# Designing a minibinder against a nuclear transport factor 2 family protein

The target is a nuclear transport factor 2 family protein from Azospirillaceae.

Target sequence: MAVPRVRPGREQLSETSMKYEDYLAAYNLGDDARLIDTFFHPDAVIDGPDQSFATSADFLRMLQFVHHGVVETLTPLAVLESQDLIIAELNATFTARIERLDFPFASLGPGDNLTMRFFARYHLRAGKVARMSLACWLPAMRGLPAA

Starting binder, the first parent: MDIEEEFLEEALENIPNLSNIQKRGFRRAVEKLKERGKSFKDIALYFLSSFEYFFKSEEEFEKQAKLYKEYADDDDFDEDELEEIRRRFRKLLR

Predicted complex (target, then binder):
Amino acid sequence: MAVPRVRPGREQLSETSMKYEDYLAAYNLGDDARLIDTFFHPDAVIDGPDQSFATSADFLRMLQFVHHGVVETLTPLAVLESQDLIIAELNATFTARIERLDFPFASLGPGDNLTMRFFARYHLRAGKVARMSLACWLPAMRGLPAA
Amino acid sequence: MDIEEEFLEEALENIPNLSNIQKRGFRRAVEKLKERGKSFKDIALYFLSSFEYFFKSEEEFEKQAKLYKEYADDDDFDEDELEEIRRRFRKLLR
């Protein structure tokens, strides 16, 4: 079987390996439950900027809170991928469709957007996220007006 | 602190694993709702609805519902709206 004659991503990818481009595409579709089910182990640990989640179900609840009436779009700026480690620099753009006074990073009105810079590290086990670490710079990060 | 801020701070203490970023968001929301002249009832019910994402059990929800009842006077306690929030939360637990 020659690599170039095979449709990429169909016949050769029978294993459960996570590809970051597939993760980002799924993330950006906005179906949080499907994202978590597809790419995370149930016992995955997520270390956020100032809290940790001991299970992917707890992280899903956080995503649902963040995405209630808010669309998040991840744009990769730099990505390093290996078999069991992914490191990514990302812009996350949050676009509010409803008023979110309680949004964690800033109050948002309908139509407002907010871009934040994140650095993410993913440790994979059997092709799914076993641990994820996130860091960001708060409101003074690039992509936001200076406070 | 006024009654809305006192309620919020005690409610936040009852939610495990809230980040400081999330707490700041809730505090900012209370400030803005107060600037709009929203009543204690409106503010408390807003946060009970938002807190649903952070509860893992009916007991955790009921602790917050009890807190709302303790802070509310008769004019500020809305049993019907609280019950609607409770019904939505039960669906989320499934």

Every structure here is modelled, and every rise, fall or lack of change in binding is a computed estimate, not a measurement.

## Helix 3 and the tail, facing Phe65 and Arg61

What happens when a charged residue and an aromatic one change together? The first mutant carries R36M and F54H. In the parent, the binder's Arg36, on helix 2, forms a salt bridge with the target's Glu99 and packs against Leu101. The binder's Phe54, on helix 3, packs on the target's Phe65.

Prediction: the mutant is a poorer predicted binder, so the parent stays. Met36 has no steady contact with the target, while His54 still packs on Phe65 and adds His68. The whole pose also shifts. A likely factor is that methionine, being uncharged, cannot replace the salt bridge to Glu99, but the two mutations are not separated here.

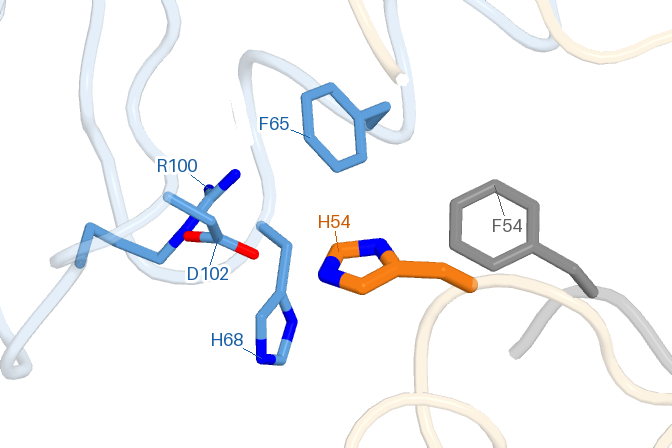
Close-up of F54H, with the old side chain in gray, the new one in orange and target residues Phe65, His68, Arg100 and Asp102 in blue. Each close-up shows one of several predicted models, with close polar atoms joined by dashes; the description keeps to bonds found in a majority of the models.

Does Phe54 tolerate a closer relative? This mutant combines F54Y with L92Y. The parent's Phe54 packs on the target's Phe65, and its Leu92, on helix 5 near the binder's end, only grazes Arg61.

Prediction: affinity decreases sharply, and the parent is kept. Tyr54 still packs on Phe65, and Tyr92 makes no steady contact. Near the start of helix 2, some contacts with Asp50 and Gln51 rearrange. None of this accounts for so large a drop, and the pair leaves open which tyrosine matters more.

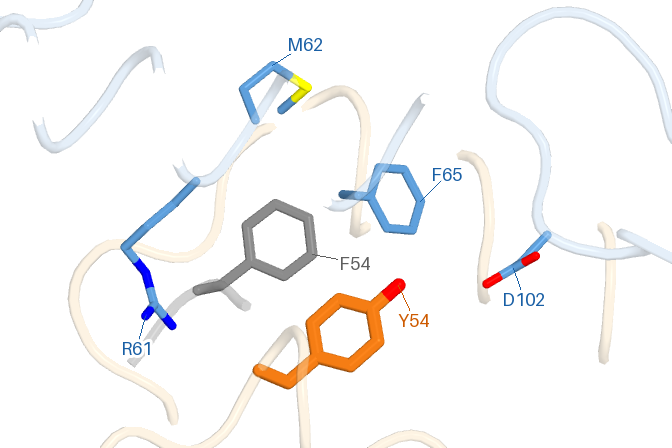
Close-up of F54Y, with target residues Arg61, Met62, Phe65 and Asp102.

## The inner face of helix 2

Can one oily side chain stand in for another? The next mutant has I21M and L93M. The binder's Ile21 sits at the start of helix 2, where its backbone hydrogen-bonds to the target's Asp50 and its side chain packs around Asp50, Pro104 and Phe105. Leu93, in helix 5, lies at the edge of Arg61.

Prediction: affinity is essentially unchanged, and the parent stays. Met21 keeps every one of those contacts, although Met93 has no steady one. This probably reflects how similar isoleucine and methionine are in size and oiliness.

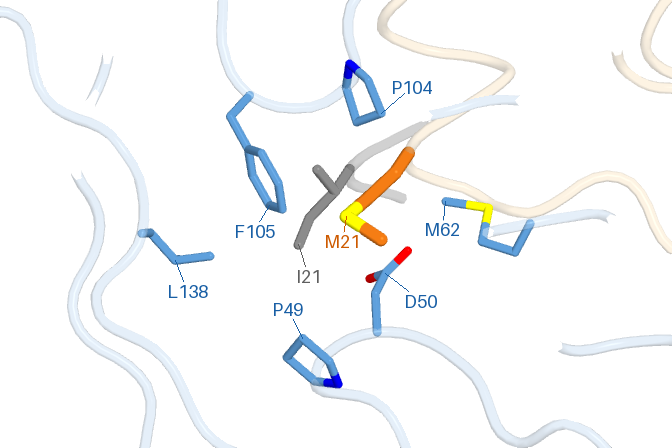
Close-up of I21M, with target residues Pro49, Asp50, Met62, Pro104, Phe105 and Leu138.

How much room is there beside a small residue? Here A29V is the only mutation. The binder's Ala29, midway along helix 2, packs on the target's Leu101 and Asp102.

Prediction: the mutant is expected to be a weaker binder than the parent, which stays in place. Val29 touches the same two residues, so the listed contacts do not explain the loss. Valine is bulkier than alanine, and crowding is a reasonable suspicion, though not something the contacts show.

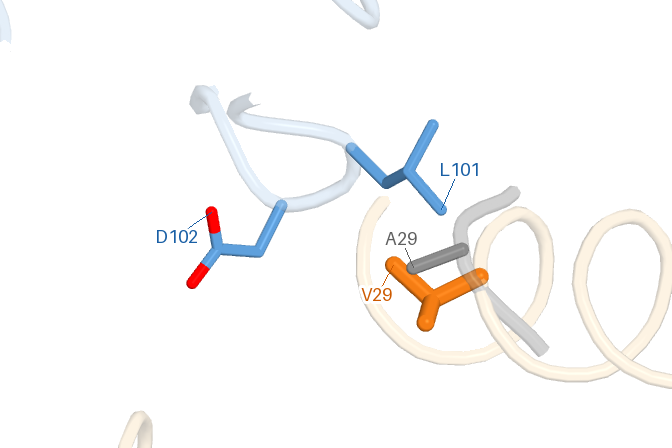
Close-up of A29V, with target residues Leu101 and Asp102.

What if a polar residue on this face turns oily while Phe54 changes too? This mutant pairs Q22I with F54H. The parent's Gln22 hydrogen-bonds to the target's Gln51 and packs on Met62, and its Phe54 packs on Phe65.

Prediction: the mutant scores level with the parent, which is retained. Ile22 gives up the hydrogen bond but packs on Met62, Phe65 and Pro104, and His54 packs on Met62 and Phe65. A gain at one position may be hiding a cost at the other, and this pair alone cannot tell us.

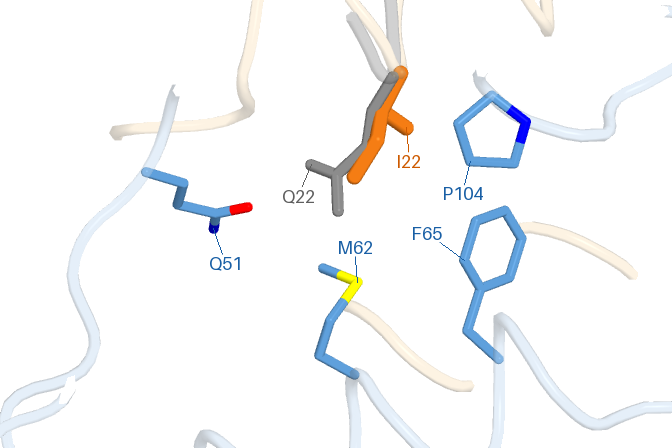
Close-up of Q22I, with target residues Gln51, Met62, Phe65 and Pro104.

## Around Arg61, Phe65 and Asp102

Can a contact with Arg61 move from one part of the binder to another? This mutant carries F55Y and L93N. Phe55, in the loop after helix 3, uses its backbone to hydrogen-bond to the target's Arg61. Leu93 barely reaches that same arginine.

Prediction: there is no clear change, and the parent remains. Tyr55 loses its steady contact, while Asn93 gains a hydrogen bond to Arg61. One polar contact may simply be making up for the other.

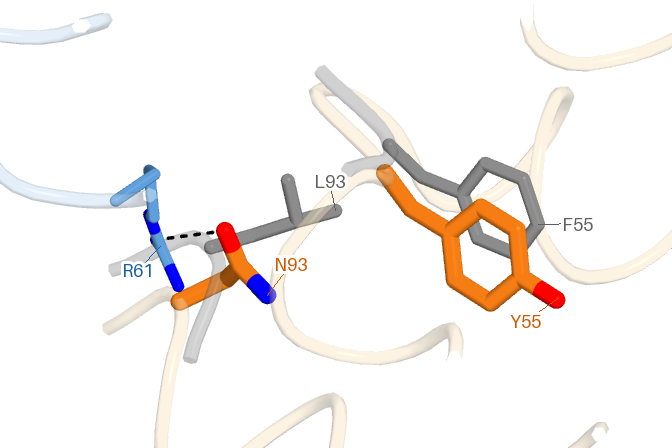
Close-up of L93N and F55Y, with target residue Arg61.

What do two changes facing the same part of the target do? The mutant has A29I and Y46L. Both the parent's Ala29 and its Tyr46, on helix 3, pack on Asp102, and Ala29 also meets Leu101.

Prediction: this is a far poorer predicted binder, and the parent holds its place. The model does not settle on a reliable bound arrangement, so there are no new contacts to interpret. Isoleucine is much larger than alanine, which fits the earlier loss with valine, but Y46L may contribute as well.

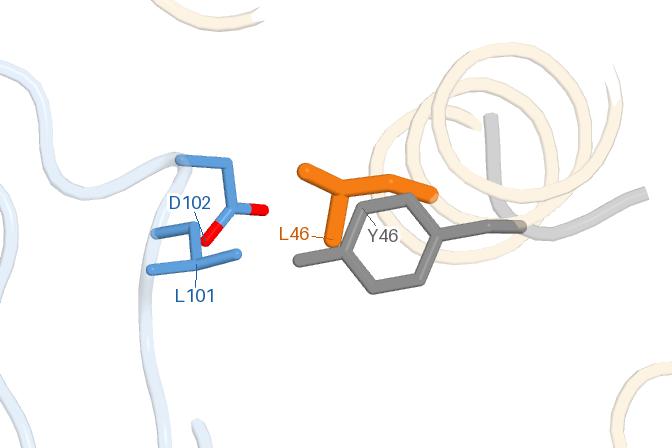
Close-up of Y46L, with target residues Leu101 and Asp102.

Now, what does Q22I do by itself? The parent still has Gln22, with its hydrogen bond to the target's Gln51 and its packing on Met62.

Prediction: affinity increases, and the Q22I mutant becomes the new parent. Ile22 packs on Met62, Phe65 and Pro104, so the likely reason is that an oily side chain suits this mostly oily patch better than a polar one. The same mutation with F54H gave no gain, which suggests that histidine at position 54 carries a cost.

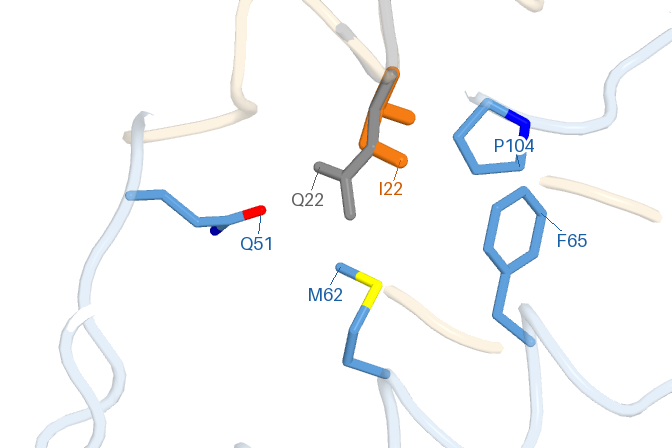
Close-up of Q22I alone, with target residues Gln51, Met62, Phe65 and Pro104.

## From Gln51 to the tight turn of Asp102

Does a longer side chain help at the binder's Asn17? This mutant adds N17Q and R94N to the new parent. Asn17, in the loop before helix 2, just brushes the target's Gln51, and Arg94, the last residue, has no steady contact.

Prediction: the score hardly moves, and the parent stays. Gln17 forms a backbone hydrogen bond to Gln51, and Asn94 still touches nothing steadily. That new bond belongs to the backbone, so it says little about the value of glutamine's side chain.

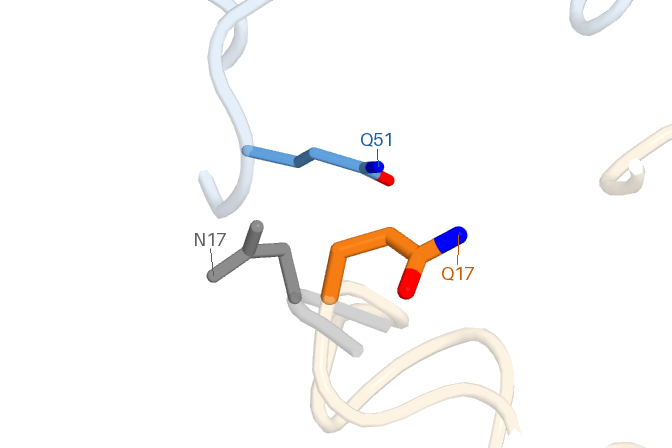
Close-up of N17Q, with target residue Gln51.

What about a negative charge at position 29, with a larger aromatic ring at position 53? The mutations are A29D and Y53W. Ala29 packs on the target's Leu101 and Asp102. Tyr53, on helix 3, packs on Gln64, Phe65 and His68 and also hydrogen-bonds to His68.

Prediction: the mutant is far inferior by the score, so the parent is kept. Again the model finds no trustworthy pose, and no contacts can be read from it. Asp29 would place a negative charge near the target's own Asp102, a plausible source of repulsion, but Y53W cannot be ruled out.

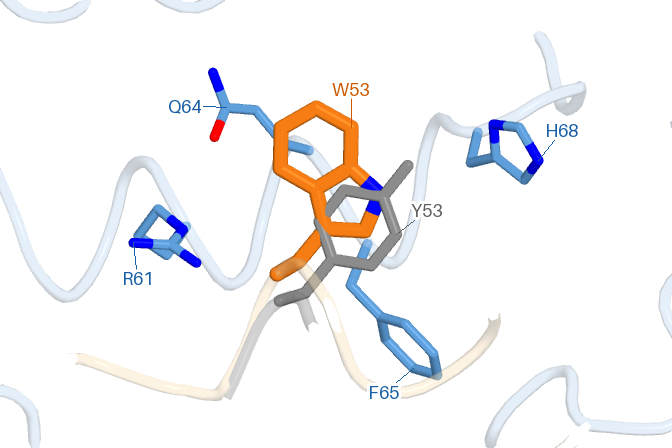
Close-up of Y53W, laid onto the earlier design's pose, with target residues Arg61, Gln64, Phe65 and His68.

Is the binder's Gly25 just a spacer? The single mutation is G25V. Gly25, on helix 2, comes only lightly against the target's Leu101, Asp102 and Phe103.

Prediction: a large fall in affinity, and the parent survives. Val25 does pack on Asp102 and Pro104, yet the backbone hydrogen bonds from the binder's Asn20 and Ile21 to Asp50 disappear, as does Ile21's packing on Pro104. The likely reason is bulk: valine has a side chain where glycine has none, and the start of the helix seems to lose its fit.

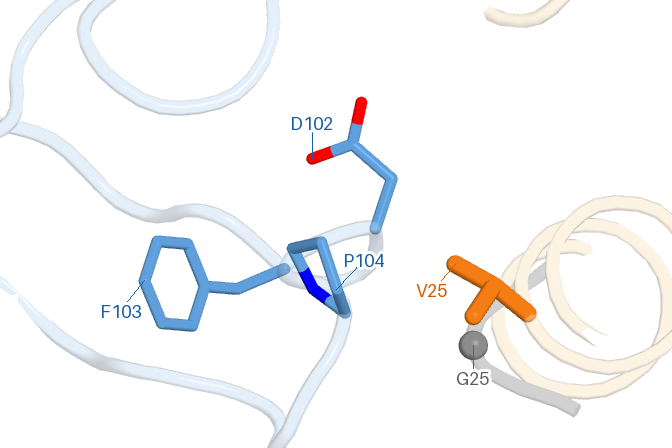
Close-up of G25V, with target residues Asp102, Phe103 and Pro104.

## The Arg61 loop and the oily contacts of helix 2

Does the loop need an aromatic residue at position 55? The mutation is F55M. Phe55's one listed contact is a backbone hydrogen bond to the target's Arg61.

Prediction: the mutant is on a par with the parent, which is not replaced. Met55 keeps the backbone bond, although the binder's Tyr53 loses its contacts with His68. Since the bond to Arg61 does not come from the side chain, swapping one oily side chain for another probably matters little.

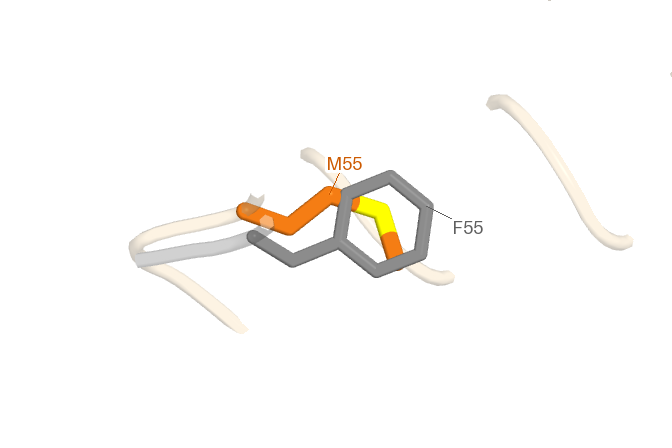
Close-up of F55M, where no target residue is close enough to be drawn.

What if two oily positions on helix 2 change at once? This mutant has I21L and L33T. Ile21 hydrogen-bonds through its backbone to the target's Asp50 and packs on Asp50, Pro104, Phe105 and Leu138. Leu33 packs on Leu101.

Prediction: it is expected to be a weaker binder, and the parent stays. Leu21 keeps all but the Leu138 contact, whereas Thr33 scarcely meets Leu101. Threonine is smaller and more polar than leucine, which may weaken the oily contact there, though the loss belongs to the pair.

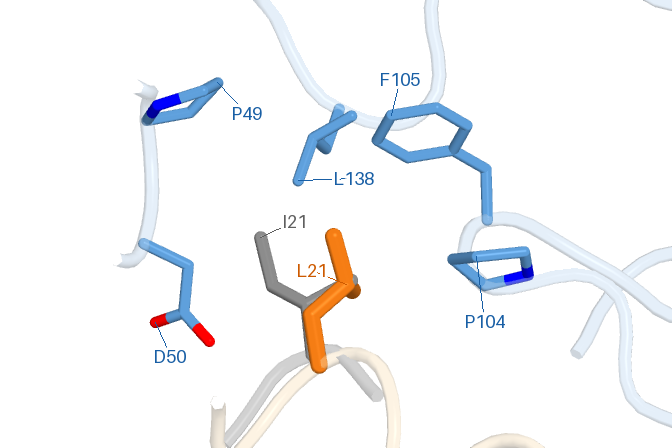
Close-up of I21L, with target residues Pro49, Asp50, Pro104, Phe105 and Leu138.

How much of Ile22 is needed, and can the loop take a charge? The mutations are I22V and F55D. Ile22 packs on the target's Met62, Phe65 and Pro104, and Phe55 holds its backbone bond to Arg61.

Prediction: affinity decreases, and the parent is retained. Val22 keeps only Phe65, Asp55 has no steady contact, and the pose shifts, with the binder's Ser19 no longer packing on Asp50 and Gln51. Valine is smaller than isoleucine, which may be why it covers less, but F55D shares responsibility.

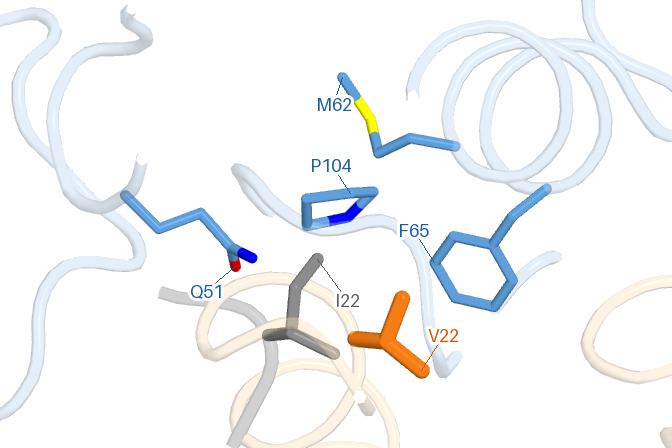
Close-up of I22V, with target residues Gln51, Met62, Phe65 and Pro104.

## The charged positions of helix 2, and helix 3 over Asp102

Does reversing a charge always matter? The mutation is E31R. The binder's Glu31, on helix 2, has no steady contact with the target.

Prediction: the mutant is about equal to the parent, which remains. Arg31 makes no steady contact either. With no partner on the target, the charge probably has little to act on.

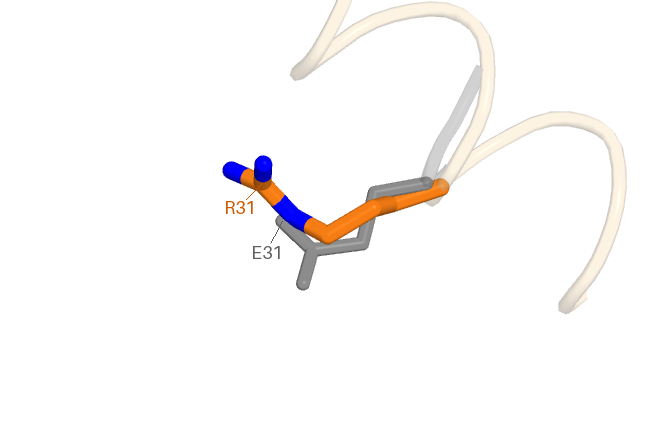
Close-up of E31R, where no target residue is close enough to be drawn.

And if the charge does have partners? The mutation is R28E. Arg28's side chain hydrogen-bonds to the backbone of the target's Leu101 and Phe103 and to Ser107, and it packs on Ala106 and Ser107.

Prediction: this is a poorer predicted binder, and the parent stays. Glu28 only skims Ser107. Glutamate is shorter than arginine and has the opposite charge, so it likely cannot rebuild that network. A new backbone hydrogen bond from the binder's Leu92 to Arg61 does not make up for it.

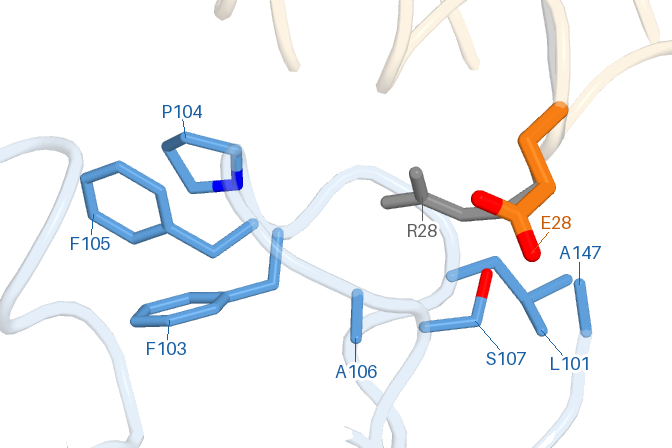
Close-up of R28E, with target residues Leu101, Phe103, Pro104, Phe105, Ala106, Ser107 and Ala147.

Can helix 3 do more with its polar positions? The mutations are S50H and E52I. Ser50 hydrogen-bonds to the target's Asp102, and Glu52's backbone hydrogen-bonds to Arg61.

Prediction: the double mutant is superior by the score, and it becomes the parent. His50 packs on Asp102, and Ile52 barely meets Arg61. Elsewhere, the binder's Tyr46 gains a hydrogen bond to the backbone of Leu101, and Leu92's backbone gains one to Arg61. Histidine is larger than serine and may cover Asp102 better, but the gain belongs to both mutations together.

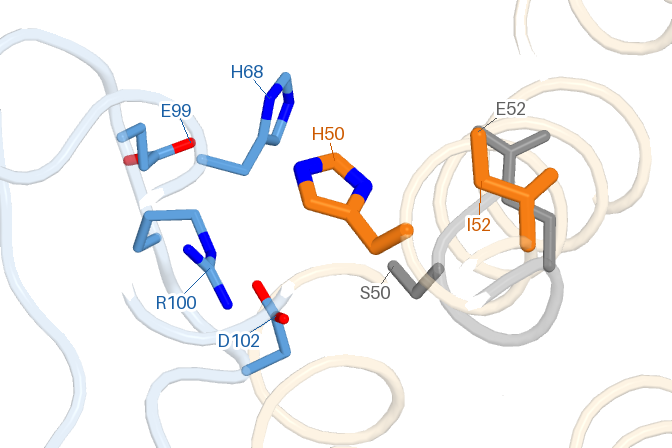
Close-up of S50H and E52I, with target residues His68, Glu99, Arg100 and Asp102.

Must the partner of Glu99 be charged? This mutant has R36Q and F47L. Arg36 forms the salt bridge with the target's Glu99 and packs on Leu101, while Phe47, on helix 3, has no steady contact.

Prediction: no meaningful change, and the parent is kept. Gln36 hydrogen-bonds to Glu99, Leu47 still has no steady contact, and Tyr46 gains a hydrogen bond to Glu99's backbone. Glutamine is uncharged but polar, which may be enough to keep Glu99 engaged.

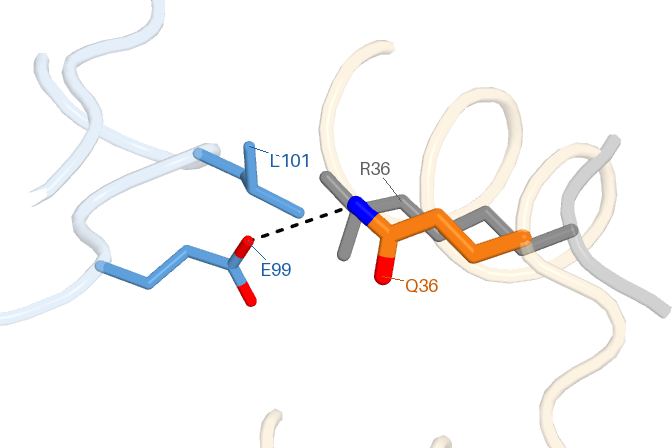
Close-up of R36Q, with target residues Glu99 and Leu101.

## The final design

The best design is the last parent, which differs from the start by Q22I, S50H and E52I. It is a far better predicted binder than the starting design.

Final binder: MDIEEEFLEEALENIPNLSNIIKRGFRRAVEKLKERGKSFKDIALYFLSHFIYFFKSEEEFEKQAKLYKEYADDDDFDEDELEEIRRRFRKLLR

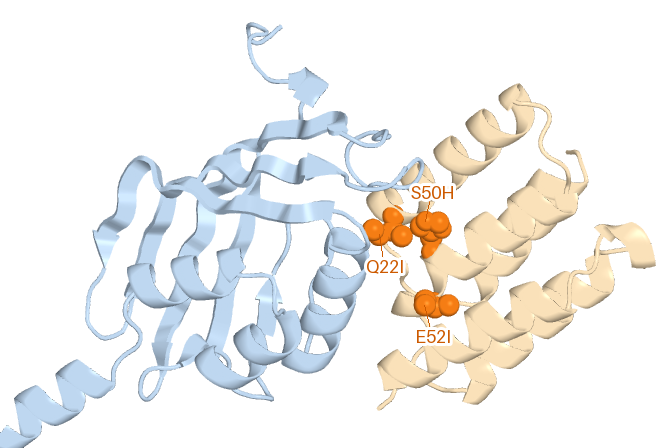
The whole final complex, with the target in pale blue, the binder in pale orange and the side chains that differ from the start as orange spheres.

## What this target wants from a binder

The predictions favor a helix 2 that is oily, slim and charged in the right places. Position 22 wants a branched oily side chain against Met62, Phe65 and Pro104. Isoleucine beats glutamine there on its own, while valine is tried only beside F55D, in a weaker mutant. Position 21 also suits an oily residue: methionine is tolerated, and leucine appears only in a pair that loses. Leucine at 33 looks worth keeping against Leu101, with the same caution about pairs.

Positions 25 and 29 want to stay small. Valine is costly at each when tested alone, and isoleucine and aspartate at 29 both appear in mutants that fall far. Position 28 wants arginine, whose side chain reaches the backbone of Leu101 and Phe103. Position 36 wants a polar partner for Glu99: arginine or glutamine will do, while methionine occurs only in a losing pair.

On helix 3, phenylalanine is the safest choice at 54. Histidine appears to cost affinity, and tyrosine comes with a large loss in a pair. Histidine at 50 and isoleucine at 52 are favored together, with their separate shares unknown. Tyrosines 46 and 53 make useful contacts, but they are changed only alongside Ala29. At 55 an oily residue is enough, and aspartate is best avoided, though it is tested only with I22V.

Position 31 looks free to vary, and 17, 47 and 94 probably are too. What to avoid, then, is bulk or negative charge where helix 2 lies close to Asp102, and the loss of arginine at 28. Whether any of these designs really binds remains for experiment to show.